# Fitting a helical minibinder to the sheet of HslJ

A β-sheet with glycines on its face gives a binder few side chains to grip. The site on the heat shock protein HslJ from Photobacterium is such a surface, with an exposed phenylalanine, polar and charged residues around it, and loops on either side. The chemical problem is to cover the nonpolar parts without burying polar groups that have no partner.

The target sequence: MKKRLLAVLALPIILAACANNDSEATKVASEGDLVNNNWVLTQVDSKSLDLPEPFKAPNLELTDGLGANGHSGCNRYFGQAELKDGKLRIEKMGMTMMACPEPAMAMEQTMTKSLSEWSDVSVSGNLMTLTNASHTLTFERNSIK

The starting minibinder, 69 residues long: SNHHESEEEREIRIALIDILAELNSIVQQRGGSEELEKLLEEMMEAIFRGDYERALELAITIIEKLAAQ

Co-folded model of the target and the binder:
């Protein structure tokens, strides 16, 4: 009597224990990981920047609420960023208009094209990576405070 | 500690960013000028440092100069 009752109860427990959930962790950088930082570009497609003197590396400053601004290598840019499903984009990006030598203009085109597209964003330590169909951009957190 | 942007501050900032983008586009369409481009840069700097009163003053100045053309 008791042994058959125990076997019946154990069967449902065993079935529940064998149920596996496919837990696929979505790599989602949070807004908090991104904002109130100055992100300095250090690599494009896993290669260090090739900007001649006196040009400085581009940067992306994200304020609280994802206000975006920075220097693209030539001109300054600005806009409102969006973070959706682990992807980052600056919508309606505006830029100043200054003529620059070819290396700075090429850098500007790469920077602004990637920021205007939806990019997968990840943060690991002091590194932020934006990946889209065109490029992978690697930024380093500038912790000046 | 870091200042956390209020919802009102966020709405003001986004509105000013939109105004900056519109004014920047108009200035570019008219061929720009060194004076107007400097004012646009000052407006951008004011927005992103949170000086919204100054940003609005600059927006009005740019609009007045555009209207005087």
């Amino acid at each position: 009597m008791k042994k058959r009752l125990l076997a019946v109860l154990a069967l449902p427990i065993i079935l529940a224990a064998c149920a596996n959930n496919d837990s696929e962790a979505t790599k989602v950088a949070s807004e908090g990981d991104l904002v109130n930082n100055n992100w300095v570009l250090t690599q494009v497609d896993s290669k260090s920047l090739d900007l001649p003197e006196p040009f400085k590396a581009p940067n992306l400053e994200l304020t609280d609420g994802l206000g975006a601004n920075g220097h693209s290598g030539c001109n300054r840019y600005f806009g409102q960023a969006e973070l959706k499903d682990g992807k980052l984009r600056i919508e309606k990006m505006g830029m100043t208009m200054m003529a620059c030598p070819e290396p700075a203009m090429a850098m500007e085109q790469t920077m602004t094209k990637s920021l205007s597209e939806w990019s997968d964003v990840s943060v690991s330590g002091n590194l932020m990576t934006l990946t889209n169909a065109s490029h992978t951009l690697t930024f380093e957190r500038n912790s000046i405070k | 500690s870091n200042h956390h942007e209020s919802e009102e501050e966020r709405e003001i900032r986004i509105a000013l960013i939109d105004i900056l983008a519109e004014l920047n586009s108009i200035v570019q369409q008219r061929g720009g000028s060194e004076e107007l481009e400097k004012l646009l840069e000052e407006m951008m700097e004011a927005i992103f440092r949170g000086d919204y009163e100054r940003a609005l003053e600059l927006a009005i100045t740019i609009i007045e100069k555009l209207a005087a053309q």

All structures and outcomes here were computed, and no affinity was measured. Each variant was built on the current lead, the best design up to that point, and compared with it.

## Helix 1 and its neighbors

The first variant combined Gln28Arg with Glu37Asp. The binder's Gln28, in helix 1, hydrogen-bonded to the backbone of target Met95 and packed against Met97, which Glu37 of helix 2 only grazed. The predicted effect on binding was unfavorable. Arg28 kept the packing without the hydrogen bond, and Asp37 remained peripheral. A long, charged side chain may suit this methionine loop poorly, but the changes were not tested separately.

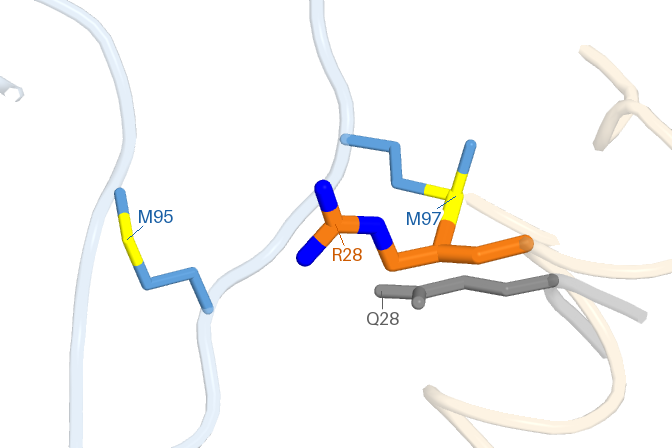
Gln28Arg beside target Met95 and Met97, with the old side chain in gray, the new one in orange and target residues in blue. Throughout, dashed lines are the polar contacts of just the one model drawn; the discussion ignores those that don't recur across predictions.

Ile14Leu altered a helix 1 residue that lay against the target's Gln80. The change boosted predicted affinity, and this variant became the lead. Leu14 touched the same glutamine, so the contacts do not explain the gain. Leucine may fit the space better, and it generally favors a helix more than β-branched isoleucine does.

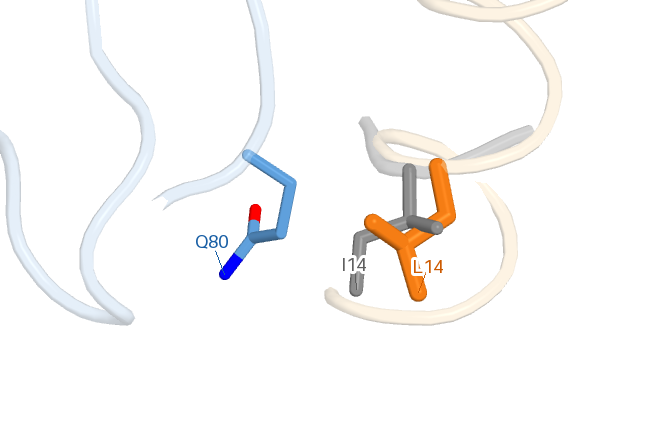
Ile14Leu next to target Gln80.

Arg10Pro and Leu20Ala came together, both in helix 1. Arg10 hydrogen-bonded to the backbone of target Gly65, and Leu20 rested on target Phe78. Modelled binding was far weaker than the lead's, and no reliable docking emerged. Proline can disrupt a helix and alanine would leave the ring less covered, so either could have been responsible.

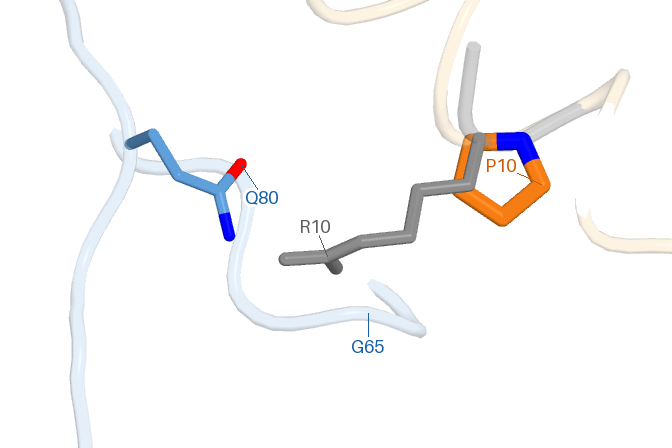
Arg10Pro near target Gly65 and Gln80, with the variant laid onto the earlier design's pose.

Arg13Gln replaced a binder side chain that hydrogen-bonded to the target's Gly65 backbone and to Gln80. By the model's account, it likely diminished binding greatly. Gln13 bonded to target Thr63 instead, and the backbone hydrogen bond from binder Glu5 to target Asp64 disappeared. Glutamine probably lacks the reach and the spread of donors to bridge loop and strand.

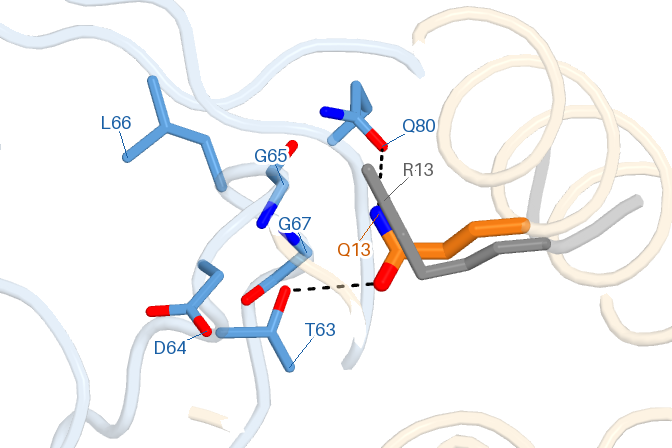
Arg13Gln among target Thr63, Asp64, Gly65 and Gln80.

Leu14Gln put an amide where the binder's leucine packed on target Gln80. In the prediction, it appeared to compromise binding severely. Gln14 found no stable partner and the binder shifted. Its Arg10 and Arg13 lost their hydrogen bonds, while Arg13 settled on target Thr63 and Glu37 engaged target Met97. Nonpolar packing at position 14 seems to keep the nearby arginines in register.

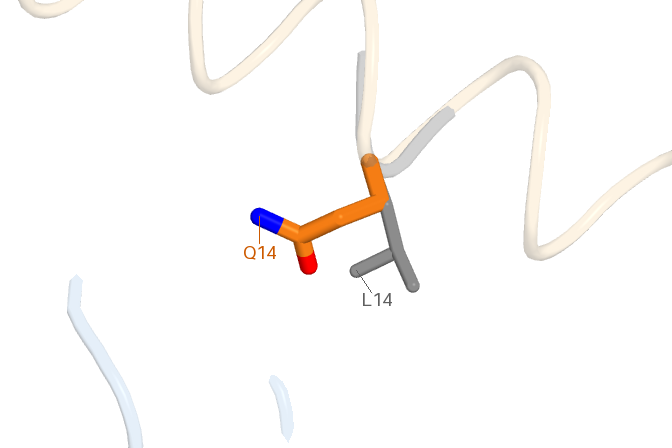
Leu14Gln, with the old binder laid onto the new pose and no target residue close enough to be drawn.

## The aromatic patch and its polar border

Phe48Trp enlarged the helix 2 ring that lay over the target's Gly67, Ala68, Asn69 and Phe78. The computed effect was strongly unfavorable. The model could not place the binder with any confidence. Glycine leaves a shallow hollow in a sheet, and this one may take a phenyl ring but not the broader indole.

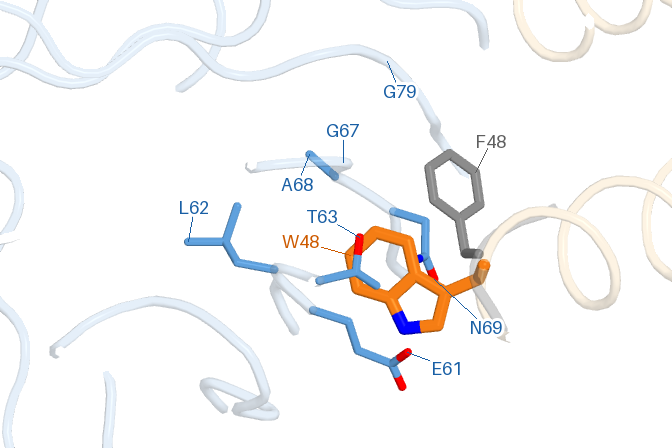
Phe48Trp by target Gly67, Ala68 and Asn69, with the variant laid onto the earlier design's pose.

Arg10Tyr exchanged the binder residue that bonded to the backbone of target Gly65. It sharply compromised predicted affinity. Tyr10 merely brushed target Gly65 and Gln80, and binder Glu5 lost its link to target Asp64. A rigid ring apparently could not present a donor to the loop as flexible arginine did.

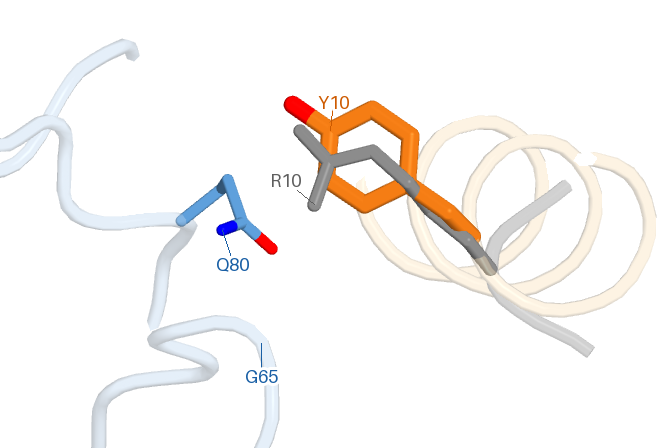
Arg10Tyr beside target Gly65 and Gln80.

Met44Glu changed a helix 2 residue that packed against the target's Arg76 and Phe78. This variant was predicted to bind more weakly than the lead. Glu44 formed a salt bridge with Arg76 and still touched Phe78, but the distant bond between binder Glu5 and target Asp64 was lost. The new ion pair probably did not repay the cost of stripping water from a carboxylate beside an aromatic ring.

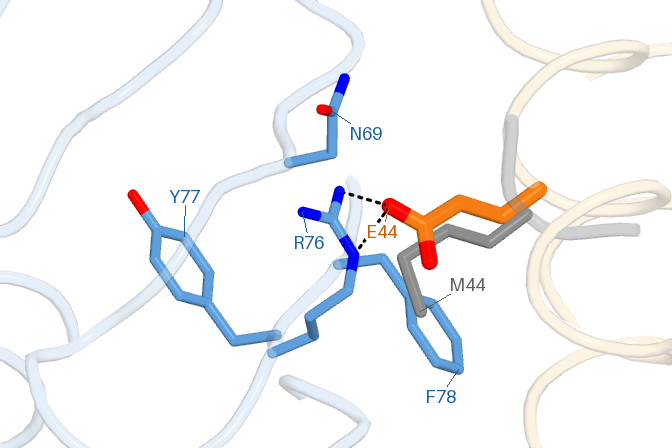
Met44Glu facing target Arg76 and Phe78.

Phe48Thr put a small, polar residue in place of the binder ring covering target Gly67, Ala68, Asn69 and Phe78. The model indicated that binding was likely much diminished. It offered no convincing complex. Threonine presumably left the hollow unfilled, which, together with the tryptophan result, suggests a narrow tolerance for size and shape.

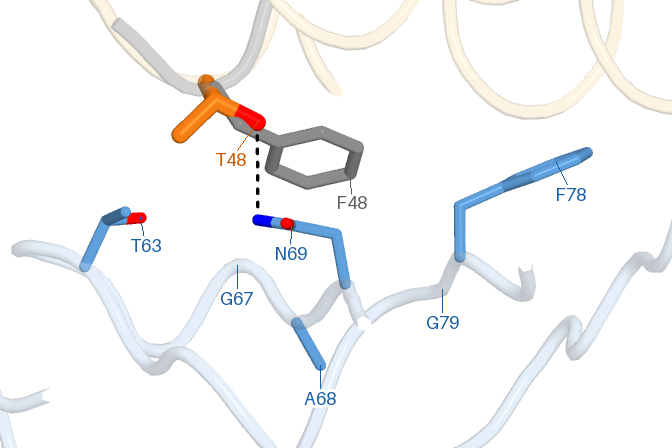
Phe48Thr over target Gly67, Ala68, Asn69 and Phe78.

## The methionine loop and the middle of helix 1

Gln28Asn shortened the binder amide that bonded to the backbone of target Met95 and leaned on Met97. This appeared to boost binding in the model, and Asn28 joined Leu14 in the lead. The contacts were unchanged and leave the gain unexplained, although a more compact side chain may pay less to be held against the loop.

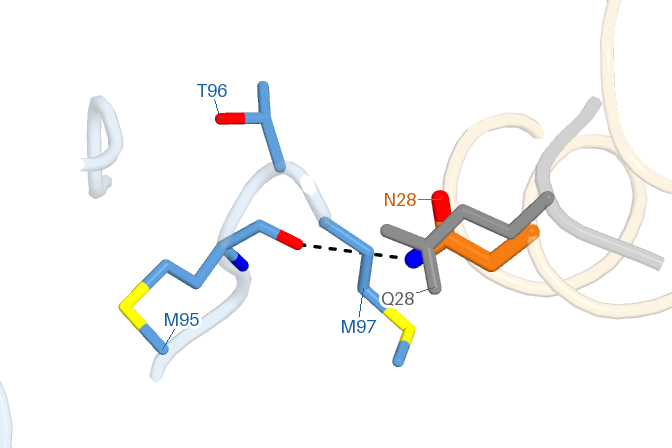
Gln28Asn against target Met95, Thr96 and Met97.

Asn28Ile then removed that amide, with its hydrogen bond to target Met95 and its packing on Met97. There was essentially no predicted effect, so the lead kept asparagine. Ile28 still packed on Met97, in a shifted pose and without the hydrogen bond. That bond thus seems dispensable, perhaps because nonpolar contact with the methionine can compensate.

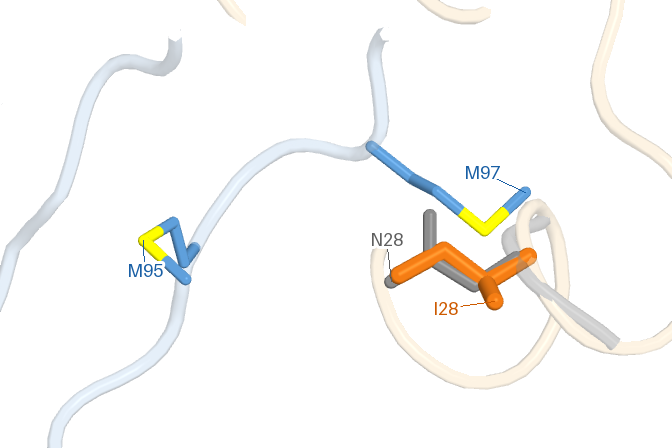
Asn28Ile near target Met95 and Met97, with the old binder laid onto the new pose.

Leu20Val trimmed the binder side chain resting on target Phe78. Expected affinity fell steeply. No dependable binding mode was found, as had happened when Ala20 was paired with Pro10. Valine is also hydrophobic, but it is shorter and less at home in a helix, so leucine's reach to the ring probably mattered.

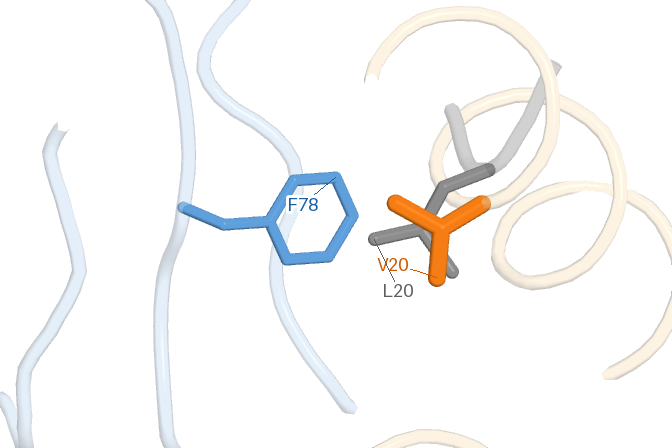
Leu20Val next to target Phe78.

Asp18Glu lengthened the binder acid that formed a salt bridge with target Lys92. Predicted binding was on par with that of the lead, which stayed as it was. Glu18 made only glancing contact with the lysine. The bridge evidently contributed little, as is common for ion pairs open to water.

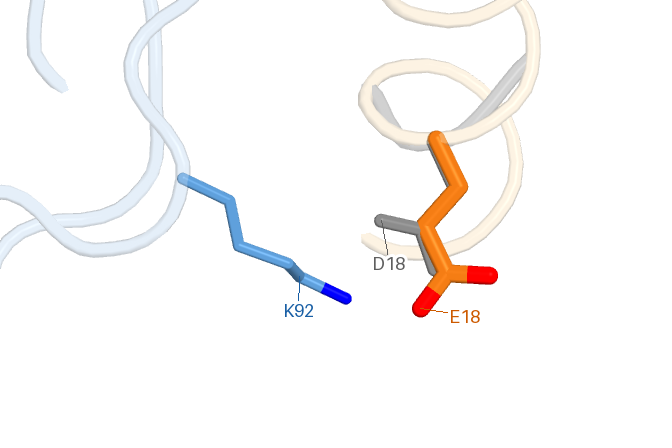
Asp18Glu beside target Lys92.

Leu14Ile restored the binder's original residue against target Gln80, this time with Asn28 present. According to the model, it likely diminished binding. Isoleucine packed on Gln80 just as leucine had, so the contacts again gave no explanation, but the preference for leucine held in a second background.

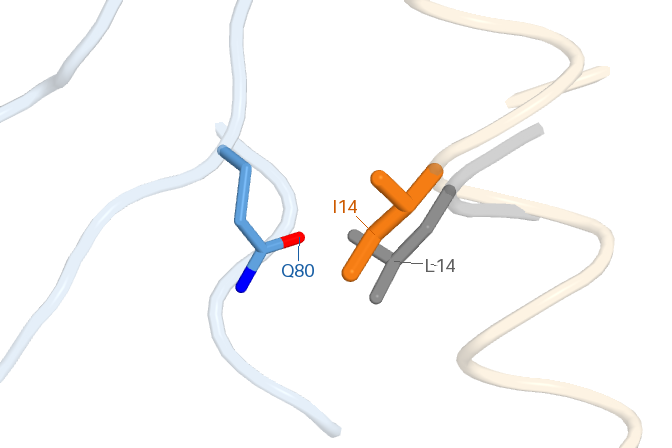
Leu14Ile next to target Gln80.

## Around Phe78 and the flanking loops

Ala21Gly and Glu37Asn were made together. The binder's Ala21 packed on target Phe78, whereas Glu37 had no lasting contact with the target. The pair appeared to boost binding in the calculation, and both were carried forward. Gly21 hardly touched the ring, and Asn37 grazed target Thr96 and Met97. Binder Glu45 also regained the salt bridge to target Arg76 seen in the starting design. A subtle reseating of the helices is plausible, but neither change can be credited alone.

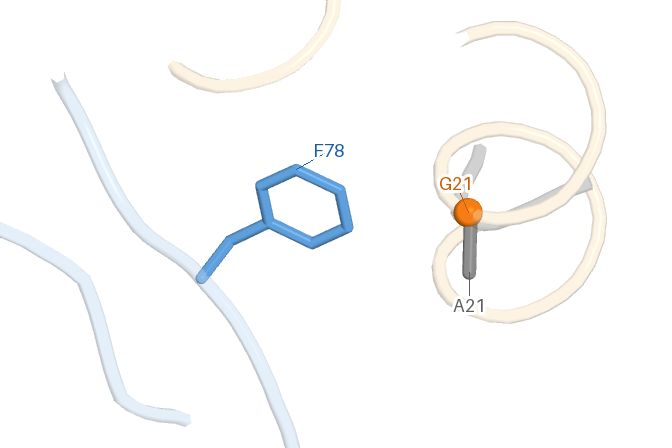
Ala21Gly beside target Phe78.

Glu5Arg reversed a charge in the binder's N-terminal loop, at a residue whose backbone hydrogen-bonded to target Asp64. The predicted effect was highly unfavorable. Arg5 made no steady contact. Binder Arg10 and Arg13 let go of target Gly65, and Arg13 left Gln80 for Thr63 and the Asp64 backbone. An arginine might have been expected to suit the nearby aspartate, but another positive charge so close to Arg10 and Arg13 may have upset their arrangement.

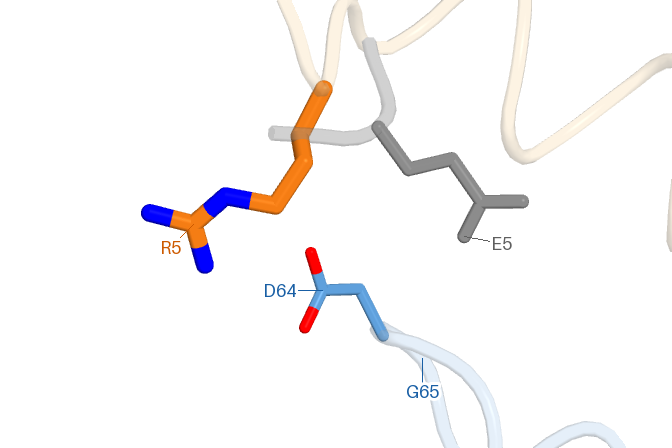
Glu5Arg near target Asp64 and Gly65.

Asn24Tyr replaced a helix 1 residue that both packed on target Phe78 and bonded to the backbone of target Met95. It badly compromised computed affinity. Tyr24 touched Phe78 and Thr96 but made no hydrogen bond to Met95. Binder Asn28 lost its own bond there, and binder Phe48 lost a contact with target Thr63. The bulky ring probably displaced the binder slightly while supplying no well-placed donor.

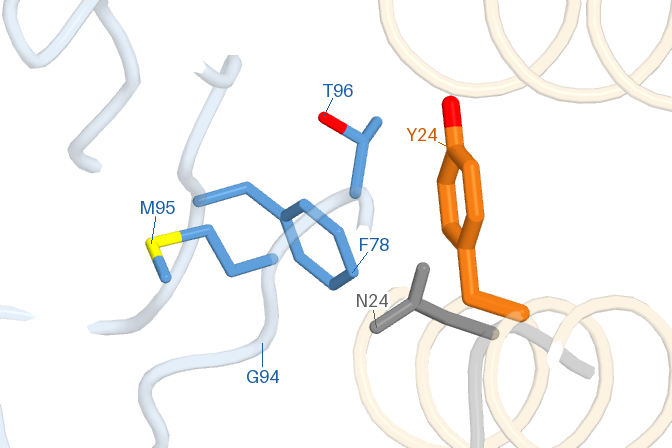
Asn24Tyr among target Phe78, Gly94, Met95 and Thr96.

His4Tyr was paired with Gly21Met. The binder's His4, in the N-terminal loop, skimmed target Asp64, and Gly21 scarcely reached target Phe78. Modelled binding was about equal to the lead's, and neither change was kept. Tyr4 stayed marginal. Met21 packed on target Phe78 and Lys92, while binder Ile17 lost its contact with target Gly79. Gain and loss may have cancelled, and position 21 evidently did not have to be small.

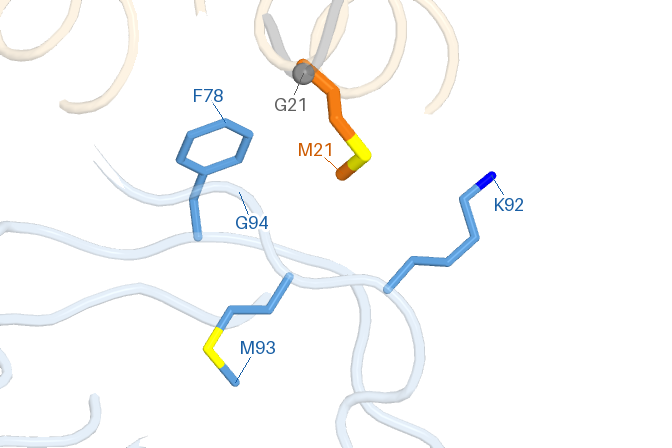
Gly21Met near target Phe78, Lys92, Met93 and Gly94.

Asn24Asp turned the binder amide lying against target Phe78 and the Met95 backbone into a carboxylate of nearly the same shape. The model suggested that this likely weakened binding greatly. Asp24 kept the packing and a hydrogen bond to Met95, so the contacts do not account for the loss. A partly buried negative charge, with no side-chain donor to offer nearby carbonyls, is a plausible cause.

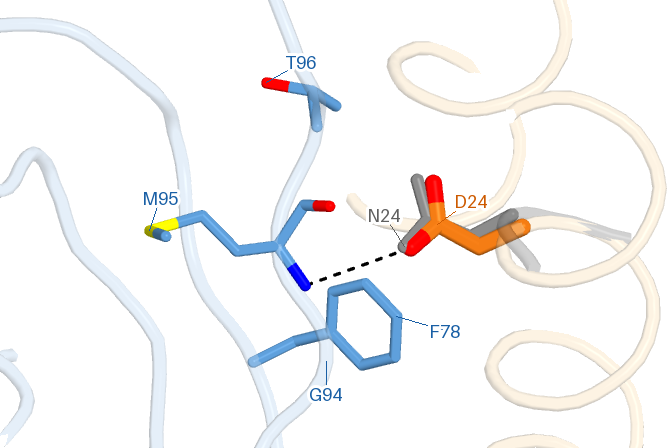
Asn24Asp among target Phe78, Gly94, Met95 and Thr96.

## What the HslJ site asks of a binder

The best design overall carried Ile14Leu, Ala21Gly, Gln28Asn and Glu37Asn. It was predicted to bind far better than the starting design, with a confidently modelled interface.

Its sequence: SNHHESEEEREIRLALIDILGELNSIVNQRGGSEELNKLLEEMMEAIFRGDYERALELAITIIEKLAAQ

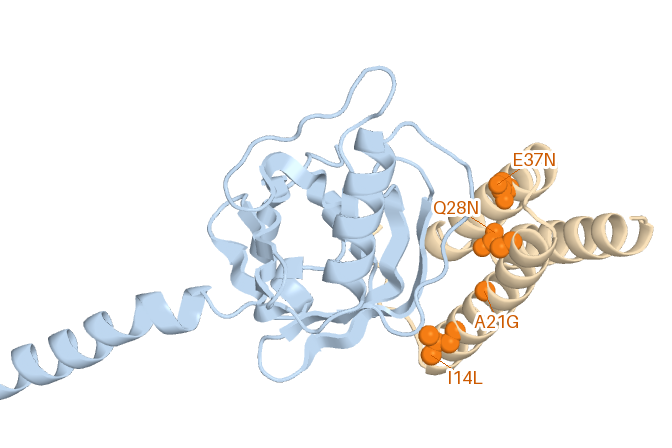
The final complex, with the target in pale blue, the binder in pale orange and the side chains that differ from the start as orange spheres.

The predictions favor a closely fitted nonpolar core around the target's Phe78. On the binder, that means phenylalanine at 48 over the Gly67 strand, leucine at 20, and methionine in preference to glutamate at 44. Leucine at 14 was the best partner tried for target Gln80. Binder Ile17 on target Gly79 and the salt bridge from binder Glu45 to target Arg76 rounded out the interface, though neither residue was varied.

At the edges, the predictions favor hydrogen bonds to the target's backbone. Binder Arg10 and Arg13 served the Gly65 loop, with Glu5 beside them, and the neutral amide of Asn24 served Met95. Position 28 did best with a compact, uncharged residue against target Met97, either asparagine or isoleucine. Position 18 tolerated either acid, and positions 4 and 21 accepted a joint change.

The changes to avoid, by these predictions, are a larger or much smaller residue at 48, a shorter one at 20, a polar one at 14, a bulky ring at 24, the loss of either arginine, and a positive charge at 5. Acids at 24 or 44, next to the target's Phe78, were disfavored even when they made a hydrogen bond or a salt bridge.